Fitting a nanobody to the helices and loops of a transposase

The site on this transposase from Pseudomonadota posed a mixed chemical problem. Aromatic rings and prolines lay beside charged side chains and exposed loop backbone, so a binder had to cover greasy surface while still offering partners to the polar groups it hid from water. The binder was a nanobody of 113 residues. All structures and outcomes described here were computed, with each design judged at its predicted interface, and none was measured.

Target sequence: MPAVKWSAQEKHFPGHNSYTPGRSVLSSDPRKLAESAGTGQQVGNIPLGMPGSKERVNFGGPIGTYIDGAGVATPTANEIIHYSKDGIHIVPVRP

Starting nanobody: QVQLQESGGGLVQPGGSLRLSCAASGTTFNYGSMGWYRQAPGKERELVASIYFTDLLFYAESVEGRFTISRDNVKNTLYLQMNSLKPEDTAMYYCRDFITQSWGQGTQVTVSS

Folding the sequences together gives this model.
Amino acid sequence: MPAVKWSAQEKHFPGHNSYTPGRSVLSSDPRKLAESAGTGQQVGNIPLGMPGSKERVNFGGPIGTYIDGAGVATPTANEIIHYSKDGIHIVPVRP
Amino acid sequence: QVQLQESGGGLVQPGGSLRLSCAASGTTFNYGSMGWYRQAPGKERELVASIYFTDLLFYAESVEGRFTISRDNVKNTLYLQMNSLKPEDTAMYYCRDFITQSWGQGTQVTVSS
């Protein structure tokens, strides 16, 4: 199970100093969501698991809130796992 | 969705202690991410302390080492233990549920000699 890169992940925690309005909101524990790393679909050309790679995972129920460019909030079961050399962070994305 | 009620505020001398409580209904603390904010007259509301996913804690620099956030899952209650209080801590204190974005009505803390 890859480690969570907290400095990146905190940007999706509402109320945290690093959170900016308009970012998607993670409402499920990223440590538990990280257990699904490697089970999803590769996004883009970087091989899954390498720094810079991305992975799409769909859960059976909402794990956060996606906020679009107009500020409209939609619950989502979908995430992108972003891989870096220091760990992963998890972004709720468009359902 | 969640209803929040703060209590425990009051008048206290510098160096004193208070414990604030925030009773929550409609939230399970197994998923709870909540925080305490404060607003002094003429100032913006600021985050004081927060807890995410039951055990990730964050504190504003101005209160670190003096304030402790905690929660009681049986009572569905968030706490803020405030020690070594200073006049600068005088403010209305609010709890907030980060998932529903609900606020409590606030409880006044006044630190004066």
């Amino acid at each position: 199970m890859p480690a969570v890169k907290w400095s990146a992940q905190e940007k999706h925690f509402p109320g945290h100093n690093s959170y900016t309005p308009g970012r998607s909101v993670l409402s499920s524990d990223p440590r538990k969501l990280a257990e699904s790393a490697g089970t999803g679909q590769q996004v883009g050309n970087i091989p899954l698991g390498m720094p810079g790679s991305k992975e799409r995972v769909n859960f059976g129920g909402p794990i956060g809130t996606y906020i679009d460019g107009a500020g409209v909030a939609t619950p989502t079961a979908n995430e992108i796992i972003h891989y870096s050399k220091d760990g992963i962070h998890i972004v709720p994305v468009r359902p | 969705q969640v209803q929040l009620q703060e209590s425990g505020g009051g008048l206290v001398q510098p160096g004193g202690s208070l414990r604030l409580s925030c009773a929550a209904s409609g939230t399970t603390f197994n998923y709870g991410s909540m925080g305490w904010y404060r607003q002094a007259p003429g100032k913006e509301r600021e985050l004081v302390a927060s807890i995410y996913f039951t055990d990730l804690l964050f504190y504003a620099e101005s209160v670190e080492g003096r304030f402790t956030i905690s929660r009681d899952n049986v009572k569905n209650t968030l706490y803020l233990q405030m020690n070594s209080l200073k006049p600068e801590d005088t403010a209305m204190y609010y709890c907030r549920d980060f998932i529903t974005q609900s606020w409590g009505q606030g409880t006044q803390v006044t630190v004066s000699s």

Residues are numbered sequentially along each chain, not by an antibody scheme. The target contributed helical residues Trp6, Glu10 and Pro30 to Lys32, along with loop stretches Phe13 to His16 and Val25 to Asp29. The starting binder met it mainly through CDR2, using Tyr52, Phe53, Asp55, Leu56 and Phe58, while its CDR3 residue Phe98 lay against the target's Pro14 and Gly15. Every swap was made in the binder, on the best design so far, called the current lead.

Under p.Ser33Ala and p.Phe58Tyr together, predicted binding improved. Position 33 made no steady target contact either way. Phe58 had packed against the target's His16; Tyr58 kept that contact, leaned on Glu10 and hydrogen-bonded to it, although the binder's Tyr52 stopped packing against His16. A hydroxyl reaching a carboxylate is a plausible source of the gain, but the swaps were not separated. Both were carried forward.

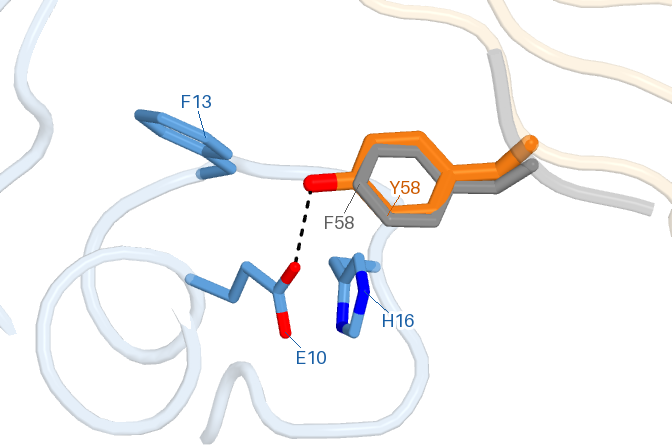
The p.Phe58Tyr swap, with the old side chain in gray, the new one in orange and target residues Glu10, Phe13 and His16 in blue. These views use one predicted model apiece and draw its polar contacts as dashes; only those that persist from model to model count as bonds in the text.

Judged against the current lead, the p.Asp55Ser variant's predicted hold was far looser. Asp55 had formed a salt bridge with the target's Arg31, and with serine no reliable pose emerged. Serine is short and uncharged, so it probably could not replace that attraction.

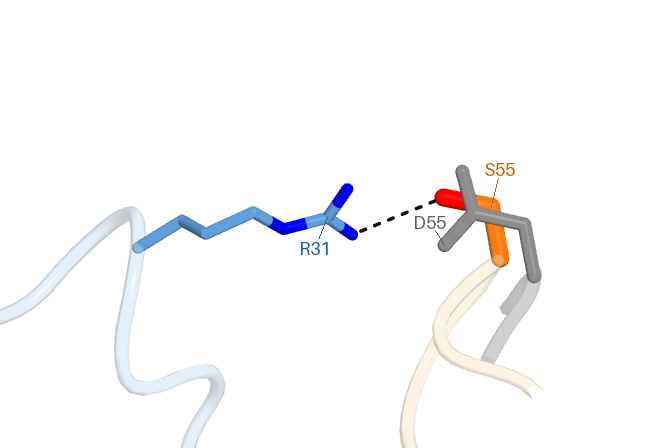
The p.Asp55Ser swap beside target Arg31.

The sequence containing p.Ile99Met was predicted to bind about as tightly as the current lead. In CDR3, Ile99 had only grazed the target's Pro14, Val25 and Ser27, whereas methionine settled against Val25. This added packing brought no clear benefit, and isoleucine stayed.

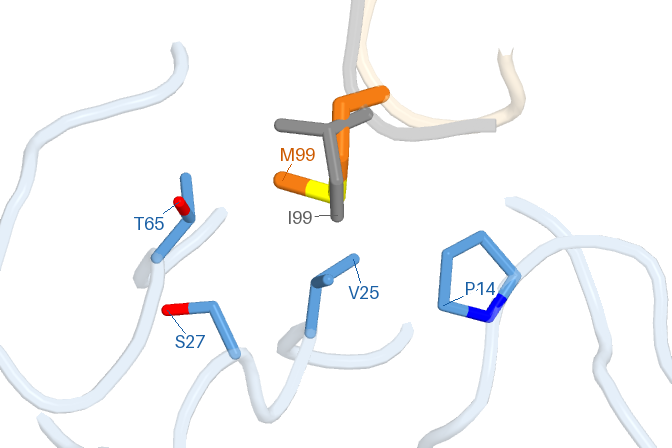
The p.Ile99Met swap with target Pro14, Val25, Ser27 and Thr65.

Applied to the current lead, p.Tyr31Lys strongly disfavored modelled binding. The binder's Tyr31, in CDR1, had rested on the target's Ser27, and the lysine variant could not be placed with confidence. A flexible, charged chain may be a poor substitute for a flat ring here, though so modest a contact hardly explains the size of the loss.

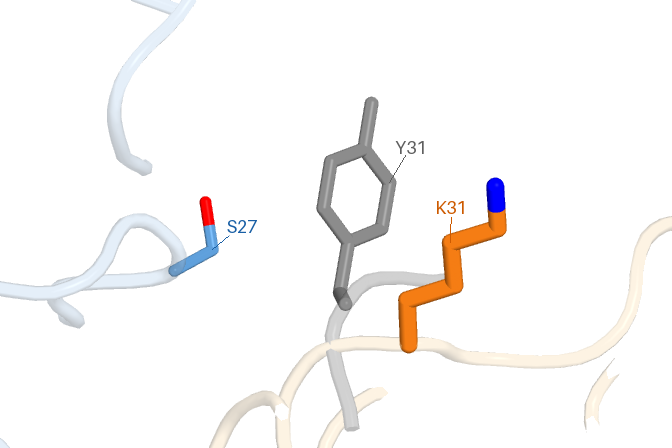
The p.Tyr31Lys swap beside target Ser27.

The binder carrying p.Thr54Glu outperformed the current lead in predicted binding. Neither threonine nor glutamate at this CDR2 position touched the target steadily, so the contacts did not explain the gain. An effect on loop shape or overall charge is possible. Glu54 was carried forward.

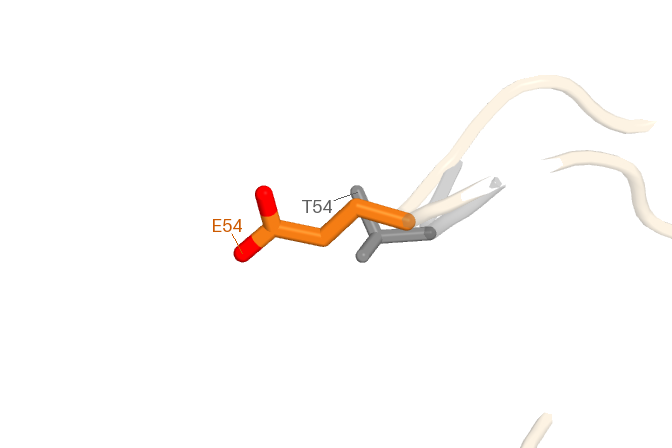
The p.Thr54Glu swap, with no target residue near enough to be drawn.

For p.Leu56Thr with p.Tyr58Arg, computed binding was sharply down. Leu56 had packed against the target's Trp6 and Phe13. Thr56 touched and hydrogen-bonded to Trp6, while Arg58 replaced the tyrosine's contacts with a salt bridge to Glu10. The pose also shifted: the binder's Ala33 met target Phe13, and its Tyr37 hydrogen-bonded to Asn17 and the Gly15 backbone. Meanwhile, binder Tyr52 lost its hydrogen bonds to the backbone of Pro14 and His16, and Phe53 left Ser27. The new polar contacts apparently did not repay the loss of the original fit.

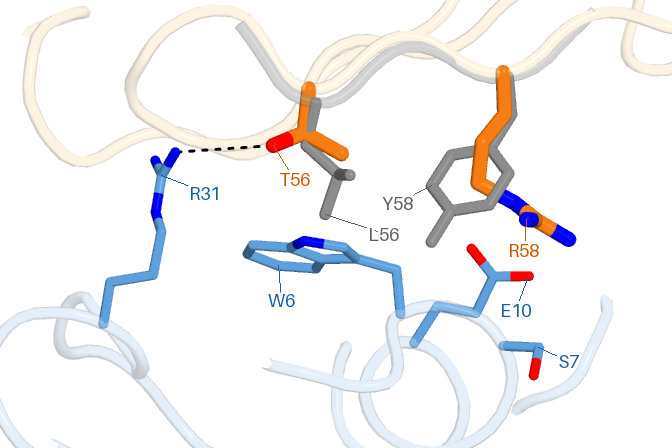
The p.Leu56Thr and p.Tyr58Arg swaps near target Trp6, Ser7, Glu10 and Arg31, with the old binder laid onto the new pose.

Predicted binding under p.Asp55Asn was impaired. Asparagine still reached the target's Arg31, but through a hydrogen bond in place of the salt bridge. Because the amide has nearly the shape of aspartate, this comparison suggested that the charge itself mattered. The loss was milder than with serine, consistent with a partly preserved interaction.

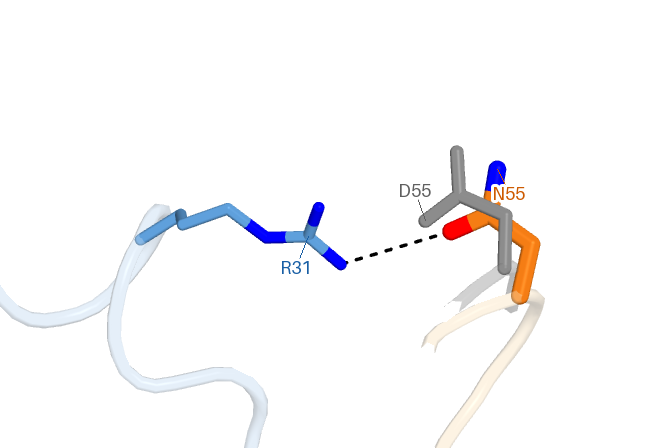
The p.Asp55Asn swap beside target Arg31.

Against the current lead, the p.Tyr52Phe variant had a much looser modelled grip. Tyr52 had packed on the target's Phe13 and hydrogen-bonded to the backbone of Pro14 and His16. Phenylalanine removed only the hydroxyl, yet no convincing pose remained. Those backbone bonds probably fixed the binder's position, since hydrogen bonds constrain direction in a way that packing does not.

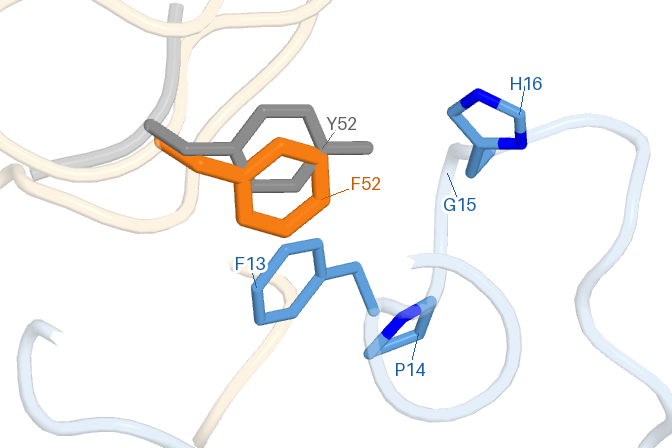
The p.Tyr52Phe swap with target Phe13, Pro14, Gly15 and His16.

The sequence containing p.Leu56Asn and p.Tyr58Gly was predicted to bind far more loosely, and its placement was uncertain. Asparagine put a polar amide where leucine had covered the target's Trp6 and Phe13, and glycine removed the side chain that had met Glu10 and His16. Either could have been responsible.

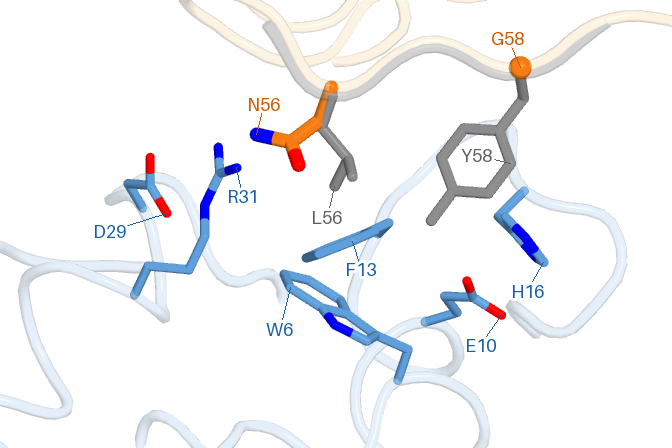
The p.Leu56Asn and p.Tyr58Gly variant laid onto the earlier pose, near target Trp6, Glu10, Phe13 and His16.

Introducing p.Phe53Tyr heavily disfavored predicted binding. Phe53 had nestled against the target's Phe13 and the run from Ser27 to Pro30, and the tyrosine variant found no dependable pose. In such close surroundings, an extra hydroxyl may have lacked either room or a hydrogen-bonding partner.

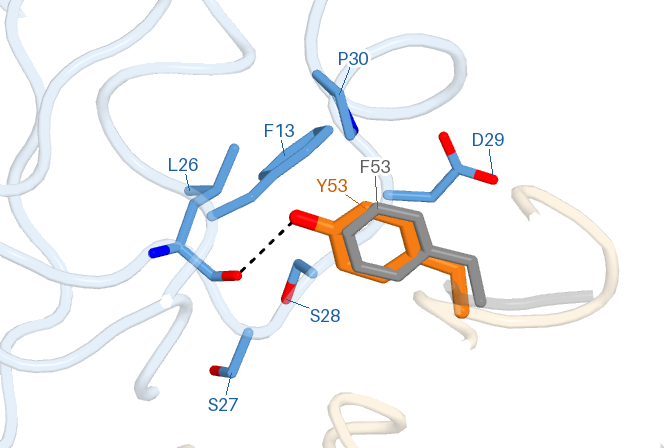
The p.Phe53Tyr swap with target Phe13 and Leu26 to Pro30.

With p.Tyr58His, the binder fell far short of the current lead in computed binding, and its position was unresolved. Histidine is aromatic and can donate a hydrogen bond, but it is smaller and more polar than tyrosine. It may have been unable to cover the target's His16 while reaching Glu10.

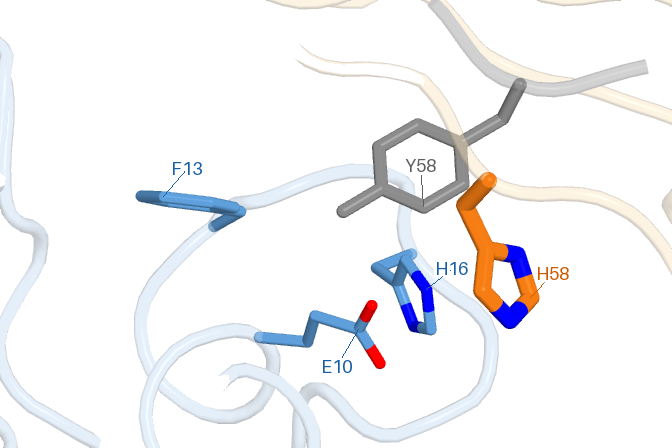
The p.Tyr58His swap with target Glu10, Phe13 and His16.

For p.Phe53His, predicted binding dropped steeply, leaving no trustworthy pose. Phenylalanine's broad contact with the target's Phe13 and Ser27 to Pro30 was not recovered by the smaller ring. Tyrosine and histidine differ in size but both add polarity, which suggested that this spot preferred a purely nonpolar ring.

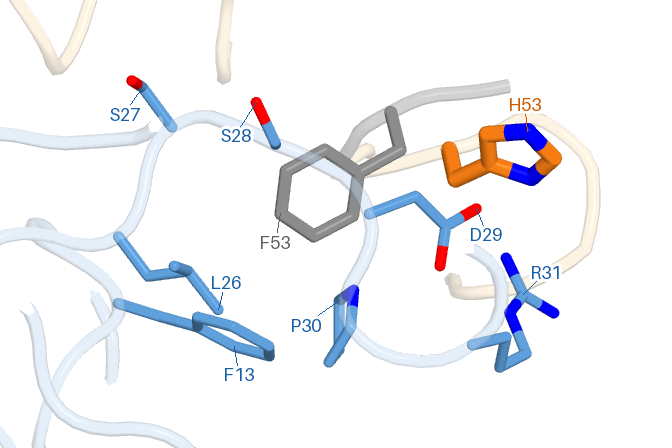
The p.Phe53His variant laid onto the earlier pose, with target Phe13 and Leu26 to Arg31.

Modelled binding under p.Leu56Met was severely impaired, and the complex could not be confidently arranged. Methionine is hydrophobic like leucine, but longer, unbranched and more flexible. Shape therefore seemed to matter beside the target's Trp6 and Phe13, beyond simple greasiness.

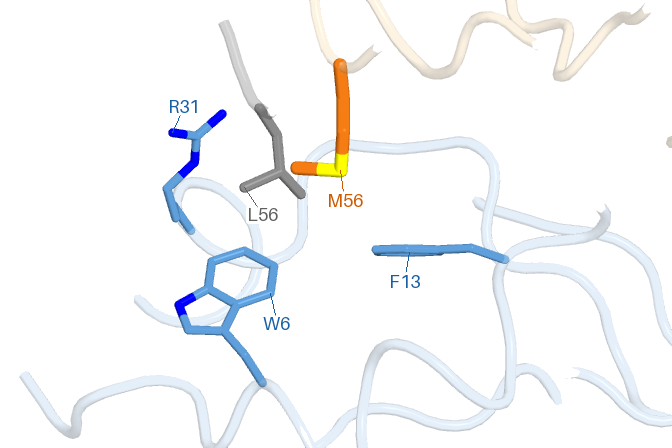
The p.Leu56Met swap with target Trp6, Phe13 and Arg31.

Compared with the current lead, the variant with p.Tyr52Ile and p.Tyr58Asn had a far looser predicted hold, with no settled pose. Isoleucine could not supply the side-chain hydrogen bonds to the target's Pro14 and His16 backbone, and asparagine lacked tyrosine's reach toward Glu10. Their separate contributions remained unknown.

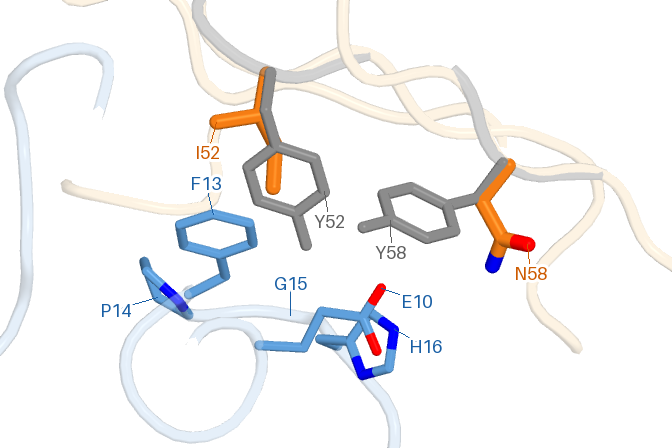
The p.Tyr52Ile and p.Tyr58Asn variant laid onto the earlier pose, with target Glu10 and Phe13 to His16.

The sequence containing p.Tyr58Arg alone was computed to bind much more loosely. The salt bridge to the target's Glu10, seen when arginine accompanied Thr56, could not be confirmed because no reliable pose formed. Complementary charge seemed insufficient to replace a ring that packed against both Glu10 and His16.

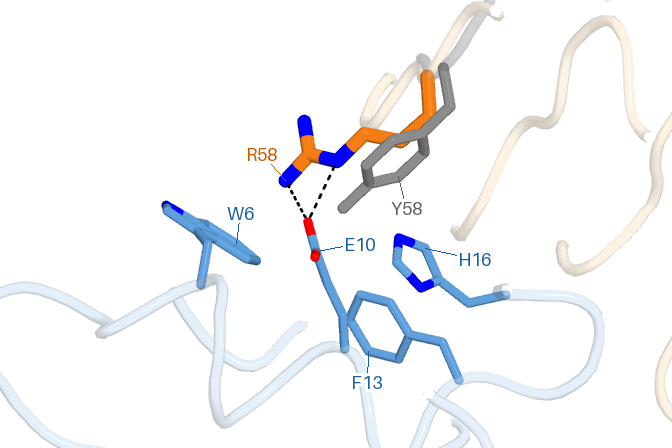
The p.Tyr58Arg swap with target Trp6, Glu10, Phe13 and His16.

Applied together, p.Leu56Phe and p.Tyr58Phe strongly disfavored predicted binding and left the pose in doubt. Position 58 gave up the hydroxyl that bonded to the target's Glu10, while position 56 gained bulk beside Trp6 and Phe13. The starting binder had docked with Phe58, which made crowding at 56 a reasonable suspect, though this was not tested alone.

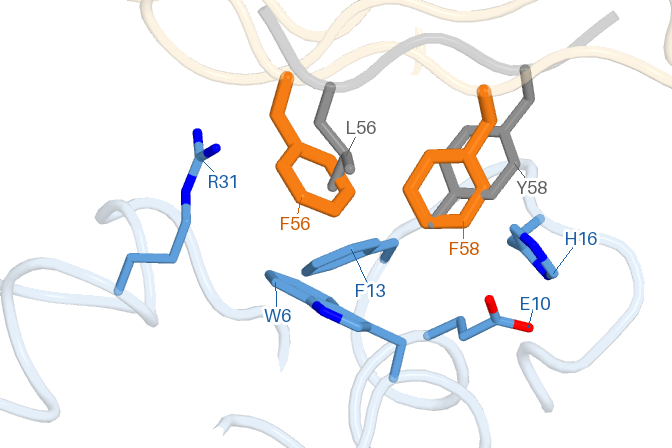
The p.Leu56Phe and p.Tyr58Phe swaps with target Trp6, Glu10, Phe13, His16 and Arg31.

The binder carrying p.Tyr58Ile greatly underperformed the current lead in modelled binding, yielding no credible arrangement. Isoleucine offered neither a flat face for the target's His16 nor a donor for Glu10, so hydrophobicity alone appeared inadequate here.

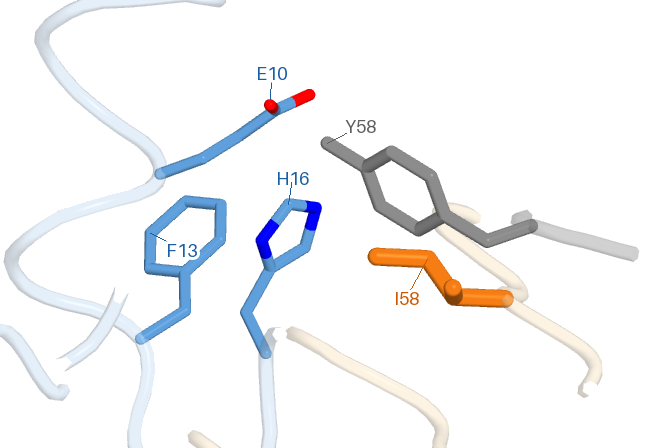
The p.Tyr58Ile swap with target Glu10, Phe13 and His16.

For p.Leu56Val, predicted binding was up. Valine kept leucine's contact with the target's Trp6 but no longer reached Phe13. Elsewhere, the binder's Tyr52 gained packing against target Pro14, and its Tyr31 registered against Ser27, a contact also seen earlier. A compact nonpolar side chain may have let the neighboring residues seat better, which would fit methionine's poor showing. Val56 was carried forward.

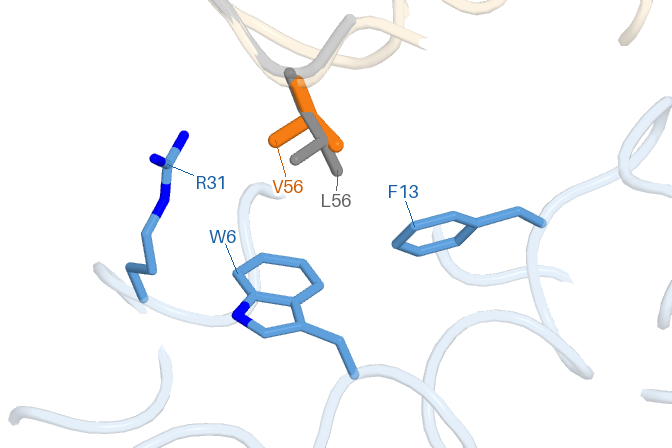
The p.Leu56Val swap with target Trp6, Phe13 and Arg31.

Under p.Tyr52Met and p.Asp55Ser, predicted binding was badly impaired, and no pose was convincing. Methionine lacked the hydroxyl that had engaged the target's Pro14 and His16 backbone. Serine removed a close approach between binder Asp55 and the like-charged target Asp29, but also sacrificed the salt bridge to Arg31. Any relief of repulsion was apparently outweighed, in keeping with the earlier result for serine alone.

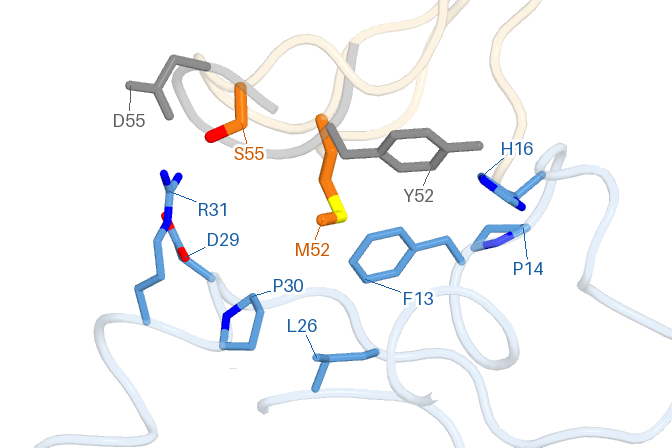
The p.Tyr52Met and p.Asp55Ser variant laid onto the earlier pose, near target Phe13, Pro14, His16, Asp29 and Arg31.

The best design overall combined p.Ser33Ala, p.Thr54Glu, p.Leu56Val and p.Phe58Tyr. It was predicted to bind far better than the starting nanobody, although its modelled interface was only moderately confident.

Final nanobody: QVQLQESGGGLVQPGGSLRLSCAASGTTFNYGAMGWYRQAPGKERELVASIYFEDVLYYAESVEGRFTISRDNVKNTLYLQMNSLKPEDTAMYYCRDFITQSWGQGTQVTVSS

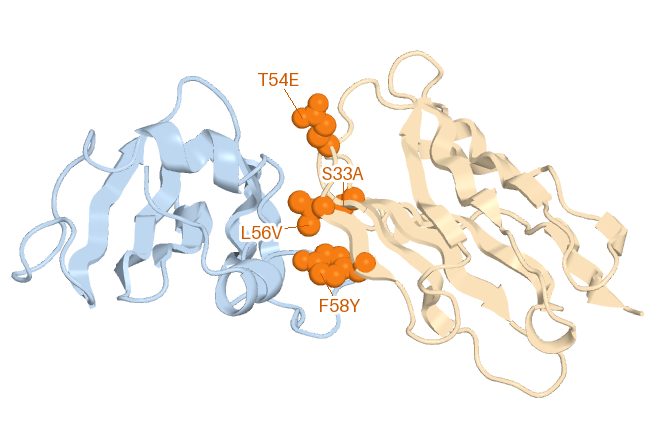
The whole final complex, with the target in pale blue, the binder in pale orange and side chains that differ from the start as orange spheres.

For this target, the predictions favored an interface carried by CDR2. On the binder, they favored tyrosine at 52 to hydrogen-bond to the target's Pro14 and His16 backbone, phenylalanine at 53 against Phe13 and Ser27 to Pro30, and negatively charged aspartate at 55 facing Arg31. Position 56 did best with compact, nonpolar valine against target Trp6, and position 58 with tyrosine, whose ring covered target His16 while its hydroxyl met Glu10. Around this core, binder Tyr31 was worth keeping against target Ser27, and Glu54 helped without a visible contact. Binder Phe98 stayed on target Pro14 and Gly15 but was never varied, while position 99 accepted either isoleucine or methionine.

The predictions argued against removing the hydroxyl at binder position 52, adding polarity at 53, neutralizing 55, lengthening 56, putting lysine at 31, or trading Tyr58 for histidine, arginine or isoleucine. They favored a close match of shape and chemistry, with each polar group placed where the target offered a partner.